Designing a minibinder against a bacterial DUF2958 domain

The site on this bacterial DUF2958 domain-containing protein posed a problem of mixed chemistry. Its strands and loops set aromatic and aliphatic side chains among many glutamates, so a binder had to cover greasy surface while accommodating the charges beside it. The starting binder, 76 residues long, met the site with its first and fourth helices. All structures and outcomes here were computed by a prediction model, and none was measured in a lab.

Target sequence: MQLLTKEIEKKLPKLHSQEEVSNPKIIVKFFHPLSSWTWFVVEGGIDPDGDWLFFGLVDGFEKELGYFSLKELKEIRVRGIGIERDKFFGYDHRLEEFN

Starting binder: NIKREREEAKKVYLAIKEILKNPSPESIKKIVKKYLADVSEERREKGAQAMIDYFKKGGNRLREGQSLLYRALYKQ

Modelled complex:
Amino acid sequence: MQLLTKEIEKKLPKLHSQEEVSNPKIIVKFFHPLSSWTWFVVEGGIDPDGDWLFFGLVDGFEKELGYFSLKELKEIRVRGIGIERDKFFGYDHRLEEFN
Amino acid sequence: NIKREREEAKKVYLAIKEILKNPSPESIKKIVKKYLADVSEERREKGAQAMIDYFKKGGNRLREGQSLLYRALYKQ
């Protein structure tokens, strides 16, 4: 499935643009359907290599803030199944709800 | 505090991004000192060693490197 849509691209604040925001809005949720791993994205932009870099909360073994790329997400496979975008998540959630 | 954790995560990310370009033990020690000067020397040494071990074993992933370094610097 397509992870990054034009709608999401338009909504994403630029990387580092919300450093003074204590509870930023989550723009998109990615998840793996066969695991508990979840990525909550609050910012993103294109790096010099043409790949998208995101900032957000990674909920895996631990919950950690950090950076992850679209290429990295597209490469993840568990039993041949890739990462999906939560189409029903909406735009009314903020990071502290999940941290 | 998200603002503090975000600042910590940014410094860790910048360190990992530069380390990935040249992951030699000497480069790793220099880069950790460069980006994480506000962390204690003991914690920087722990972080540098964790990165040296990770790359010696063939580690090469942006997210995984960040997690390992962050935990060595700021956890426990």
């Amino acid at each position: 499935m397509q992870l990054l849509t034009k709608e999401i691209e338009k909504k994403l604040p630029k990387l580092h643009s919300q450093e003074e925001v204590s509870n930023p809005k989550i723009i998109v949720k990615f998840f793996h359907p066969l695991s508990s791993w979840t990525w909550f994205v609050v910012e993103g932009g294109i790096d010099p290599d043409g790949d998208w870099l995101f900032f957000g909360l990674v909920d895996g073994f631990e919950k950690e803030l950090g950076y992850f790329s679209l290429k990295e997400l597209k490469e993840i496979r568990v039993r041949g199944i890739g990462i999906e975008r939560d189409k029903f998540f909406g735009y009314d959630h903020r990071l502290e709800e999940f941290n | 505090n998200i603002k503090r954790e975000r600042e910590e995560a940014k410094k860790v990310y910048l360190a990992i991004k530069e380390i990935l370009k040249n992951p030699s033990p000497e480069s790793i020690k220099k880069i950790v000192k460069k980006y994480l000067a506000d962390v204690s020397e003991e914690r920087r040494e722990k972080g540098a060693q964790a990165m040296i071990d990770y790359f010696k074993k063939g580690g090469n992933r942006l997210r995984e490197g960040q997690s390992l370094l962050y935990r060595a610097l700021y956890k426990q």

Each design was made from, and compared with, the best one so far, called the parent sequence. Names such as Y67 refer to target residues, while binder residues are given by position.

Design 1 introduced A to G at position 9 and R to F at position 71, and the result was a steep decline in predicted binding. The alanine had rested against the target's L65, and the arginine had formed salt bridges with E62 and E64. The variant could not be placed reliably. Glycine can loosen a helix and phenylalanine cannot pair with acids, so either edit may have been responsible.

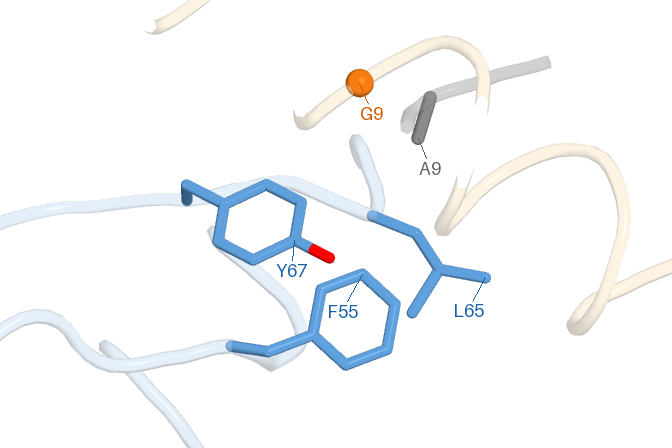
A to G at binder position 9 near target F55, L65 and Y67, with the old side chain gray, the new one orange and target residues blue. In every panel, a dashed line is a polar contact in that particular model; the description keeps to bonds found in a majority of the models.

With R to I at position 6, K to N at position 10 and Q to Y at position 66, design 2 seemed far more loosely bound in the model. The arginine had paired with the target's E43, the lysine with E19, and the glutamine had hydrogen bonded to the backbone of Y67. No dependable pose emerged, perhaps because so much polar anchoring changed at once.

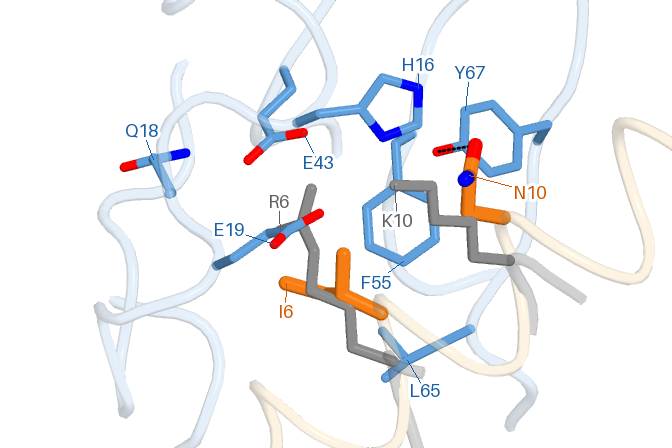
R to I at position 6 and K to N at position 10, with target H16, E19, E43 and Y67.

For design 3, with L to A at position 14, R to Q at position 63 and K to R at position 75, the predicted outcome was a gain. The arginine at 63 had touched the target's V58, paired with E64 and hydrogen bonded to E72 through backbone. Glutamine instead lay against W37 and hydrogen bonded to W39 and E72, so a neutral amide may suit this partly aromatic patch. The pose also shifted: the tyrosine at 13 gained a hydrogen bond to E72, while the lysine at 10 left H16 and E19. Positions 14 and 75 made no lasting contact, but their share of the gain could not be separated. This became the parent sequence.

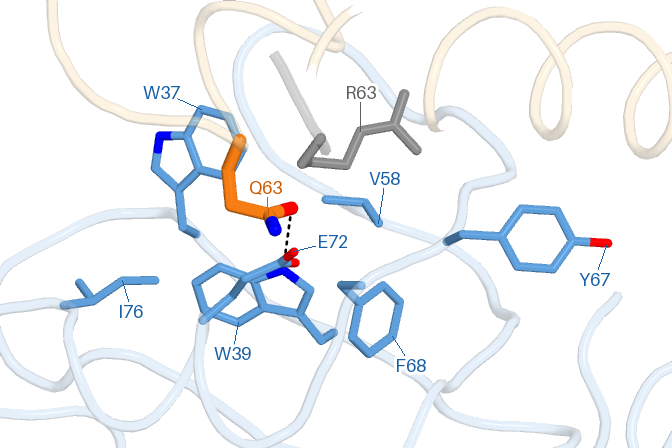
R to Q at position 63, with target W37, W39, V58 and E72.

In design 4, the K to R edit at position 10 badly hurt predicted binding. Both side chains were positive and both lay against the target's Y67, so the contacts did not explain the loss.

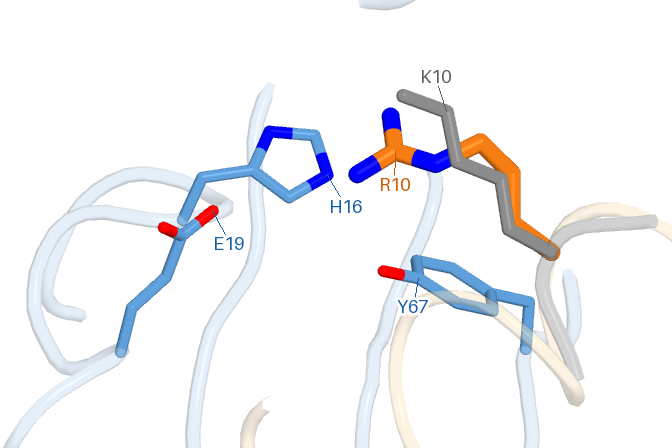
K to R at position 10, with target H16, E19 and Y67.

After Y to L at position 13 in design 5, predicted affinity roughly held. Leucine kept the contacts with the target's L53 and Y67 but gave up the tyrosine's hydrogen bond to E72. Elsewhere, contacts with W37 were lost, while the lysines at 10 and 17 gained salt bridges to E19 and D47. Hydrophobic cover may therefore have mattered more than the hydroxyl. The parent sequence was kept.

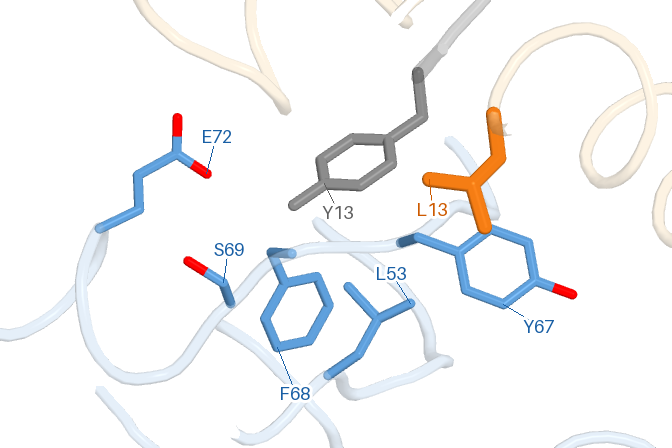
Y to L at position 13, with target L53, Y67 and E72.

Design 6 introduced K to L at position 10, S to E at position 67 and Y to K at position 70, and predicted binding declined sharply. Leucine still touched the target's Y67. Position 67 traded its hydrogen bond to E64 for contact with F61, plausibly because one acid avoids another. The new lysine paired with E64, where tyrosine had rested, and bonded to the L65 backbone. Position 13 lost hold of E72, and salt bridges gained elsewhere did not rescue the design.

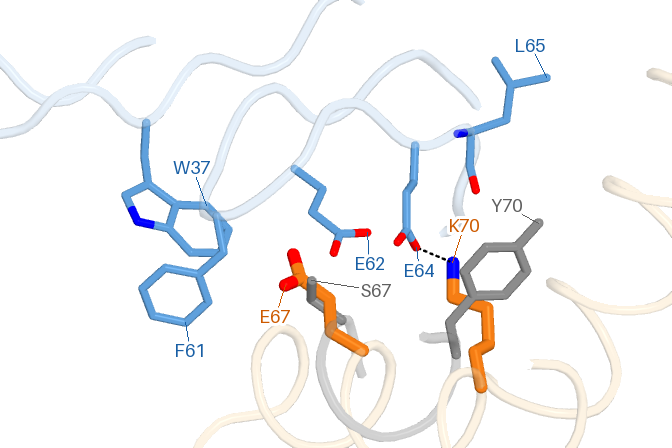
S to E at position 67 and Y to K at position 70, with target F61, E64 and L65.

With Y to R at position 13, design 7 seemed more loosely bound in the prediction. Arginine formed a salt bridge with the target's E72, touched Y67 and hydrogen bonded to its backbone, but no longer reached L53. Since leucine had kept L53 and been tolerated, the likely lesson was that a charge pair could not replace that hydrophobic contact.

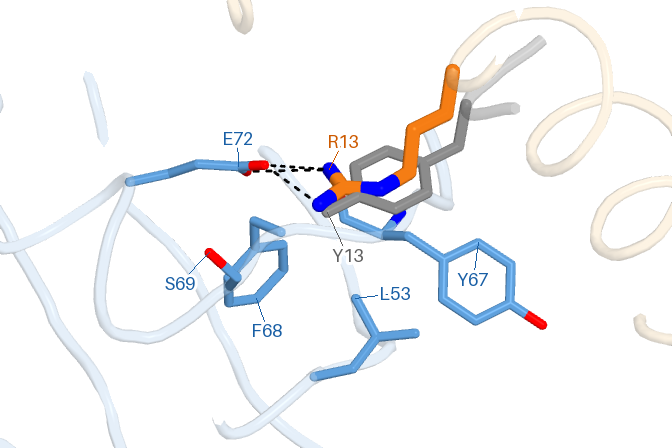
Y to R at position 13, with target L53, Y67 and E72.

For design 8, with L to I at position 62 and E to L at position 64, the computed outcome was a heavy loss. Isoleucine stayed against the target's E72, as leucine had. The glutamate at 64 had lain along W37 and F61, yet its greasier replacement engaged neither, and neighboring binder residues also slipped off those rings. Loosening of this aromatic edge may have been the cost.

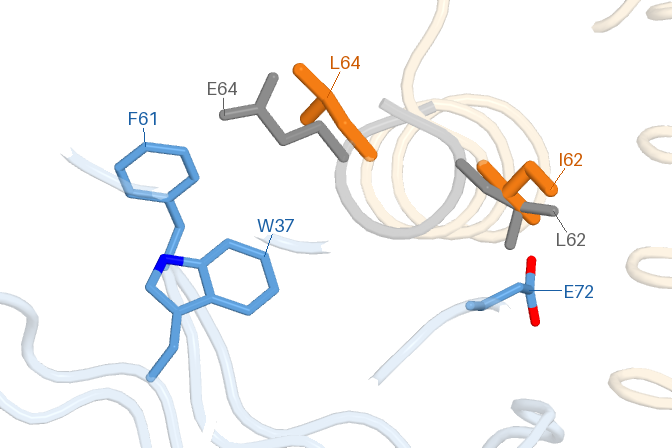
E to L at position 64 and L to I at position 62, with target W37, F61 and E72.

In design 9, the K to E edit at position 10 helped predicted binding. Lysine had only leaned on the target's Y67, whereas glutamate kept that contact and hydrogen bonded to both H16 and Y67. The arginine at 6, one helical turn away, also gained a salt bridge to E19 and a hydrogen bond to Y67. A carboxylate can accept hydrogen bonds from histidine and tyrosine, which neither lysine nor arginine can, and it may also have steadied the neighboring arginine. This became the parent sequence.

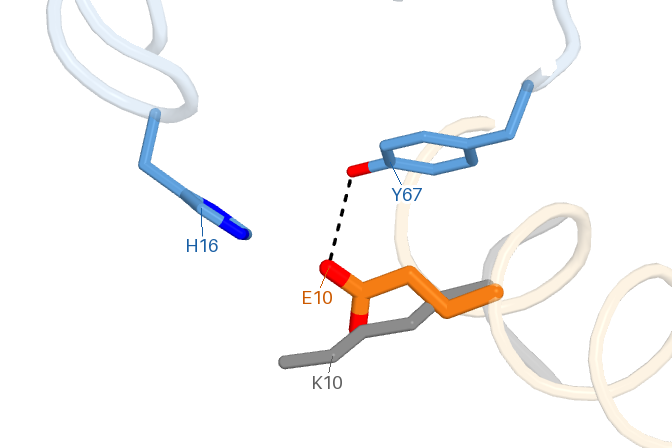
K to E at position 10, with target H16 and Y67.

As a result of I to T at position 2, A to I at position 9 and Y to Q at position 13, the predicted affinity of design 10 decreased greatly. Threonine let go of the target's L65, while the bulkier residue at 9 touched L65 as well as Y67. Glutamine bonded to the Y67 backbone but lost L53 and E72, and position 10 lost its bond to H16. Thinner hydrophobic cover and crowding were both plausible causes.

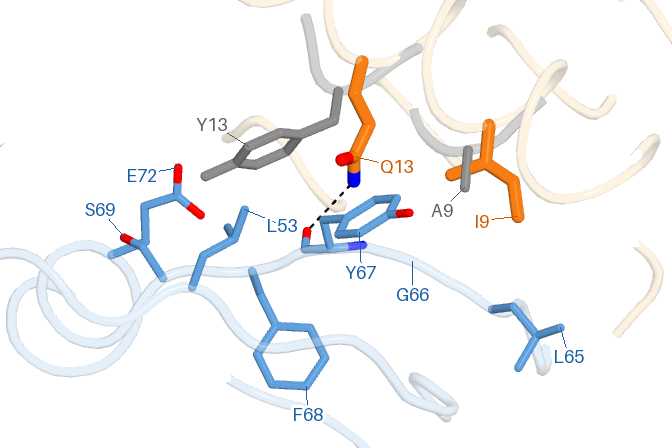
Y to Q at position 13 and A to I at position 9, with target L53, L65, Y67 and E72.

Design 11 introduced E to Q at position 5, E to K at position 45 and L to M at position 62, bringing a large decline in predicted binding. Positions 5 and 62 still touched the target's L65 and E72, respectively, and position 45 remained out of contact. The small contact changes elsewhere offered no clear explanation.

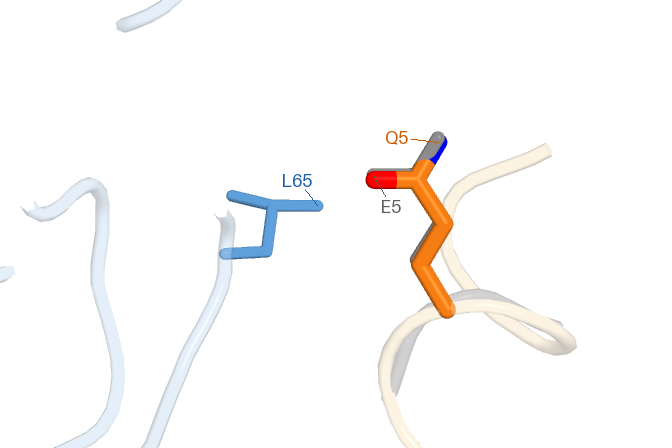
E to Q at position 5, with target L65.

With E to Q at position 8 and R to S at position 71, design 12 seemed more tightly bound in the model. Position 8 had no stable target contact before or after. The arginine at 71 had lain against E62 and E64 without the salt bridges it made at the start, and serine only grazed E62. Meanwhile position 17 gained a salt bridge to E72, position 63 reached I76 and the arginine at 75 settled against E62. Removing a long side chain may have made room, though neither edit was tested alone. This became the parent sequence.

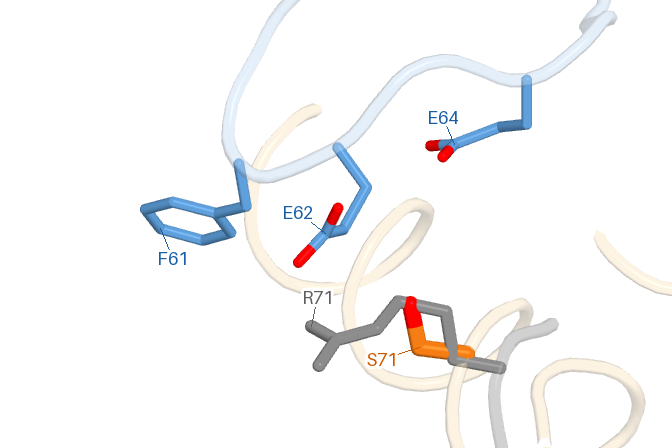
R to S at position 71, with target F61, E62 and E64.

For design 13, with R to S at position 6, R to T at position 61 and R to K at position 75, the predicted outcome was a loss. Serine kept contact with the target's F55 and a hydrogen bond to Y67, but surrendered H16 and the salt bridges to E19 and E43. Position 10 lost its hydrogen bonds too, suggesting that the two positions worked together. Threonine dropped the bond to the R77 backbone, while lysine preserved the links to E64 and the K63 backbone.

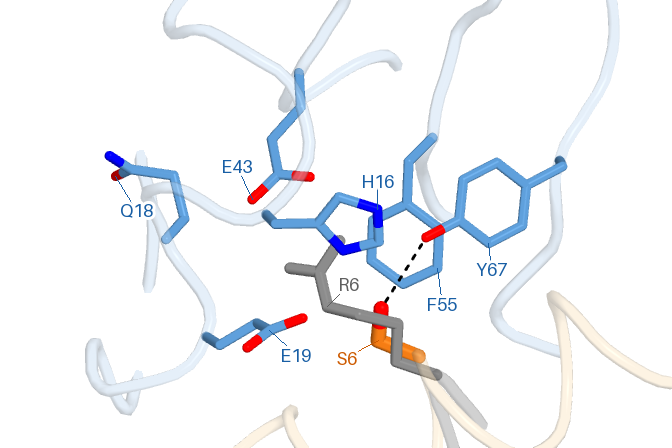
R to S at position 6, with target H16, E19, E43, F55 and Y67.

In design 14, the edits R to S at position 6, E to V at position 10 and K to N at position 17 severely hurt predicted binding. Serine retained only the target's F55, valine could not hydrogen bond and just brushed Y67, and asparagine lost the pairing with E72. The pose shifted, carrying position 2 from L65 to L95 and E96, probably because the first helix had lost its polar anchors.

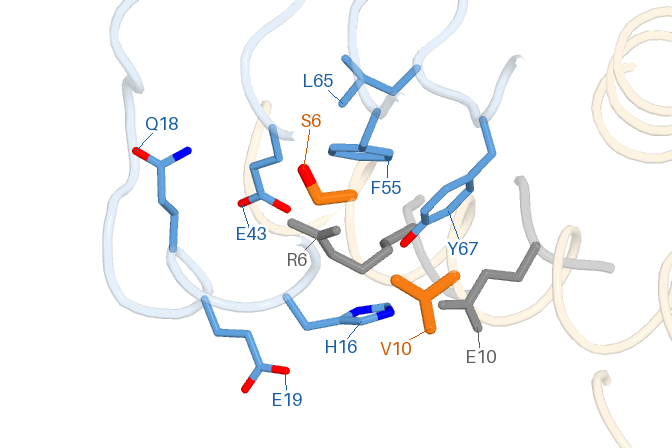
R to S at position 6 and E to V at position 10, with target H16, E19, E43, F55 and Y67.

As a result of E to Y at position 5 and A to W at position 9, the predicted affinity of design 15 decreased sharply. The original residues had sat against the target's L65 and Y67, respectively, and the variant had no trustworthy placement. Large rings may not have fitted where the helix ran close to the strand.

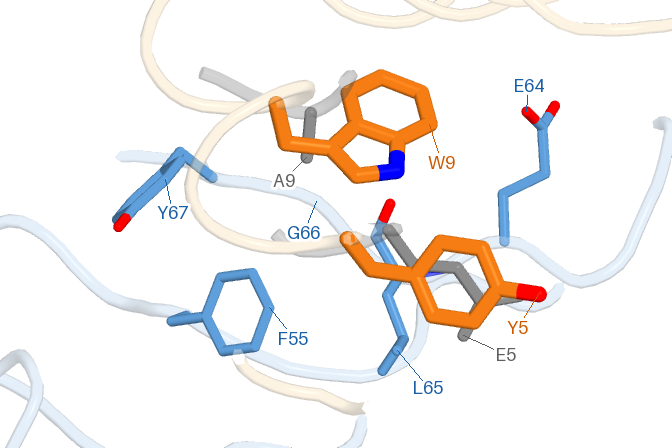
A to W at position 9 and E to Y at position 5, with target F55, L65, G66 and Y67.

Design 16 introduced R to E at position 6, Y to V at position 13 and Q to M at position 66, and predicted binding fell steeply. The model found no convincing pose. In the parent's arrangement, glutamate would have faced the target's acidic E19 and E43, valine might have fallen short of L53, and methionine could not have repeated the glutamine's bond to the Y67 backbone.

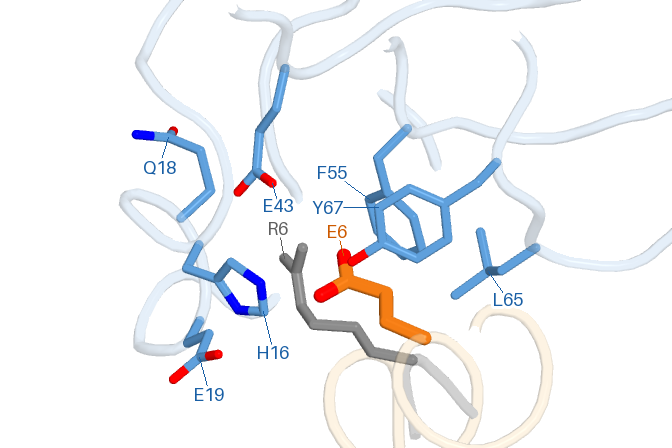
R to E at position 6, with the variant laid onto the earlier design's pose near target E19, E43, F55 and Y67.

With Y to Q at position 13, E to R at position 64 and R to E at position 75, design 17 seemed much more loosely bound in the prediction. Glutamine kept the target's Y67 but lost L53 and E72, and position 64 left F61. Position 75, formerly paired with E64, now put a negative charge beside E62 and E64. Repulsion and lost hydrophobic contact probably both contributed, and the pose shifted.

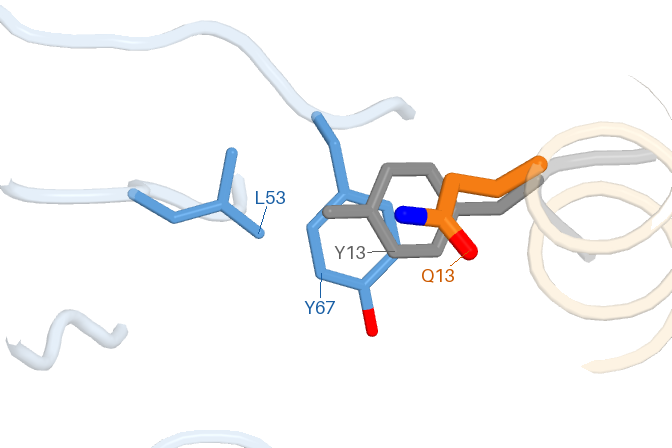
Y to Q at position 13, with the old binder laid onto the new pose near target L53 and Y67.

Design 12 was the best overall, with a confidently modelled interface and far better predicted binding than the start. It carried E to Q at position 8, K to E at position 10, L to A at position 14, R to Q at position 63, R to S at position 71 and K to R at position 75.

Final binder: NIKREREQAEKVYAAIKEILKNPSPESIKKIVKKYLADVSEERREKGAQAMIDYFKKGGNRLQEGQSLLYSALYRQ

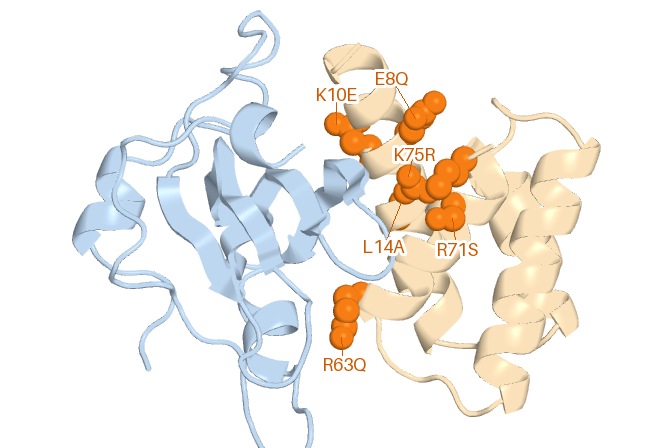
The final complex, with the target pale blue, the binder pale orange and side chains that differ from the start as orange spheres.

The predictions favored a first helix built around the target's Y67. Single edits gave the firmest evidence: glutamate at position 10 to hydrogen bond with H16 and Y67, and tyrosine or leucine at 13 to cover L53, with arginine disfavored at both. Combined edits pointed to arginine at 6 for E19 and E43, alanine at 9, isoleucine at 2 against L65 and lysine at 17 for E72.

On the fourth helix and the following loop, again judging from combined edits, the predictions favored glutamine at 63 beside W37 and I76, glutamate at 64 along F61, and glutamine at 66 for the Y67 backbone. They also favored serines at 67 and 71, and a positive side chain at 75 for the target's E64. The things to avoid appeared to be bulk or glycine at 9, a polar side chain at 13 that abandons L53, and acids at 6, 67 or 75 facing the target's glutamates.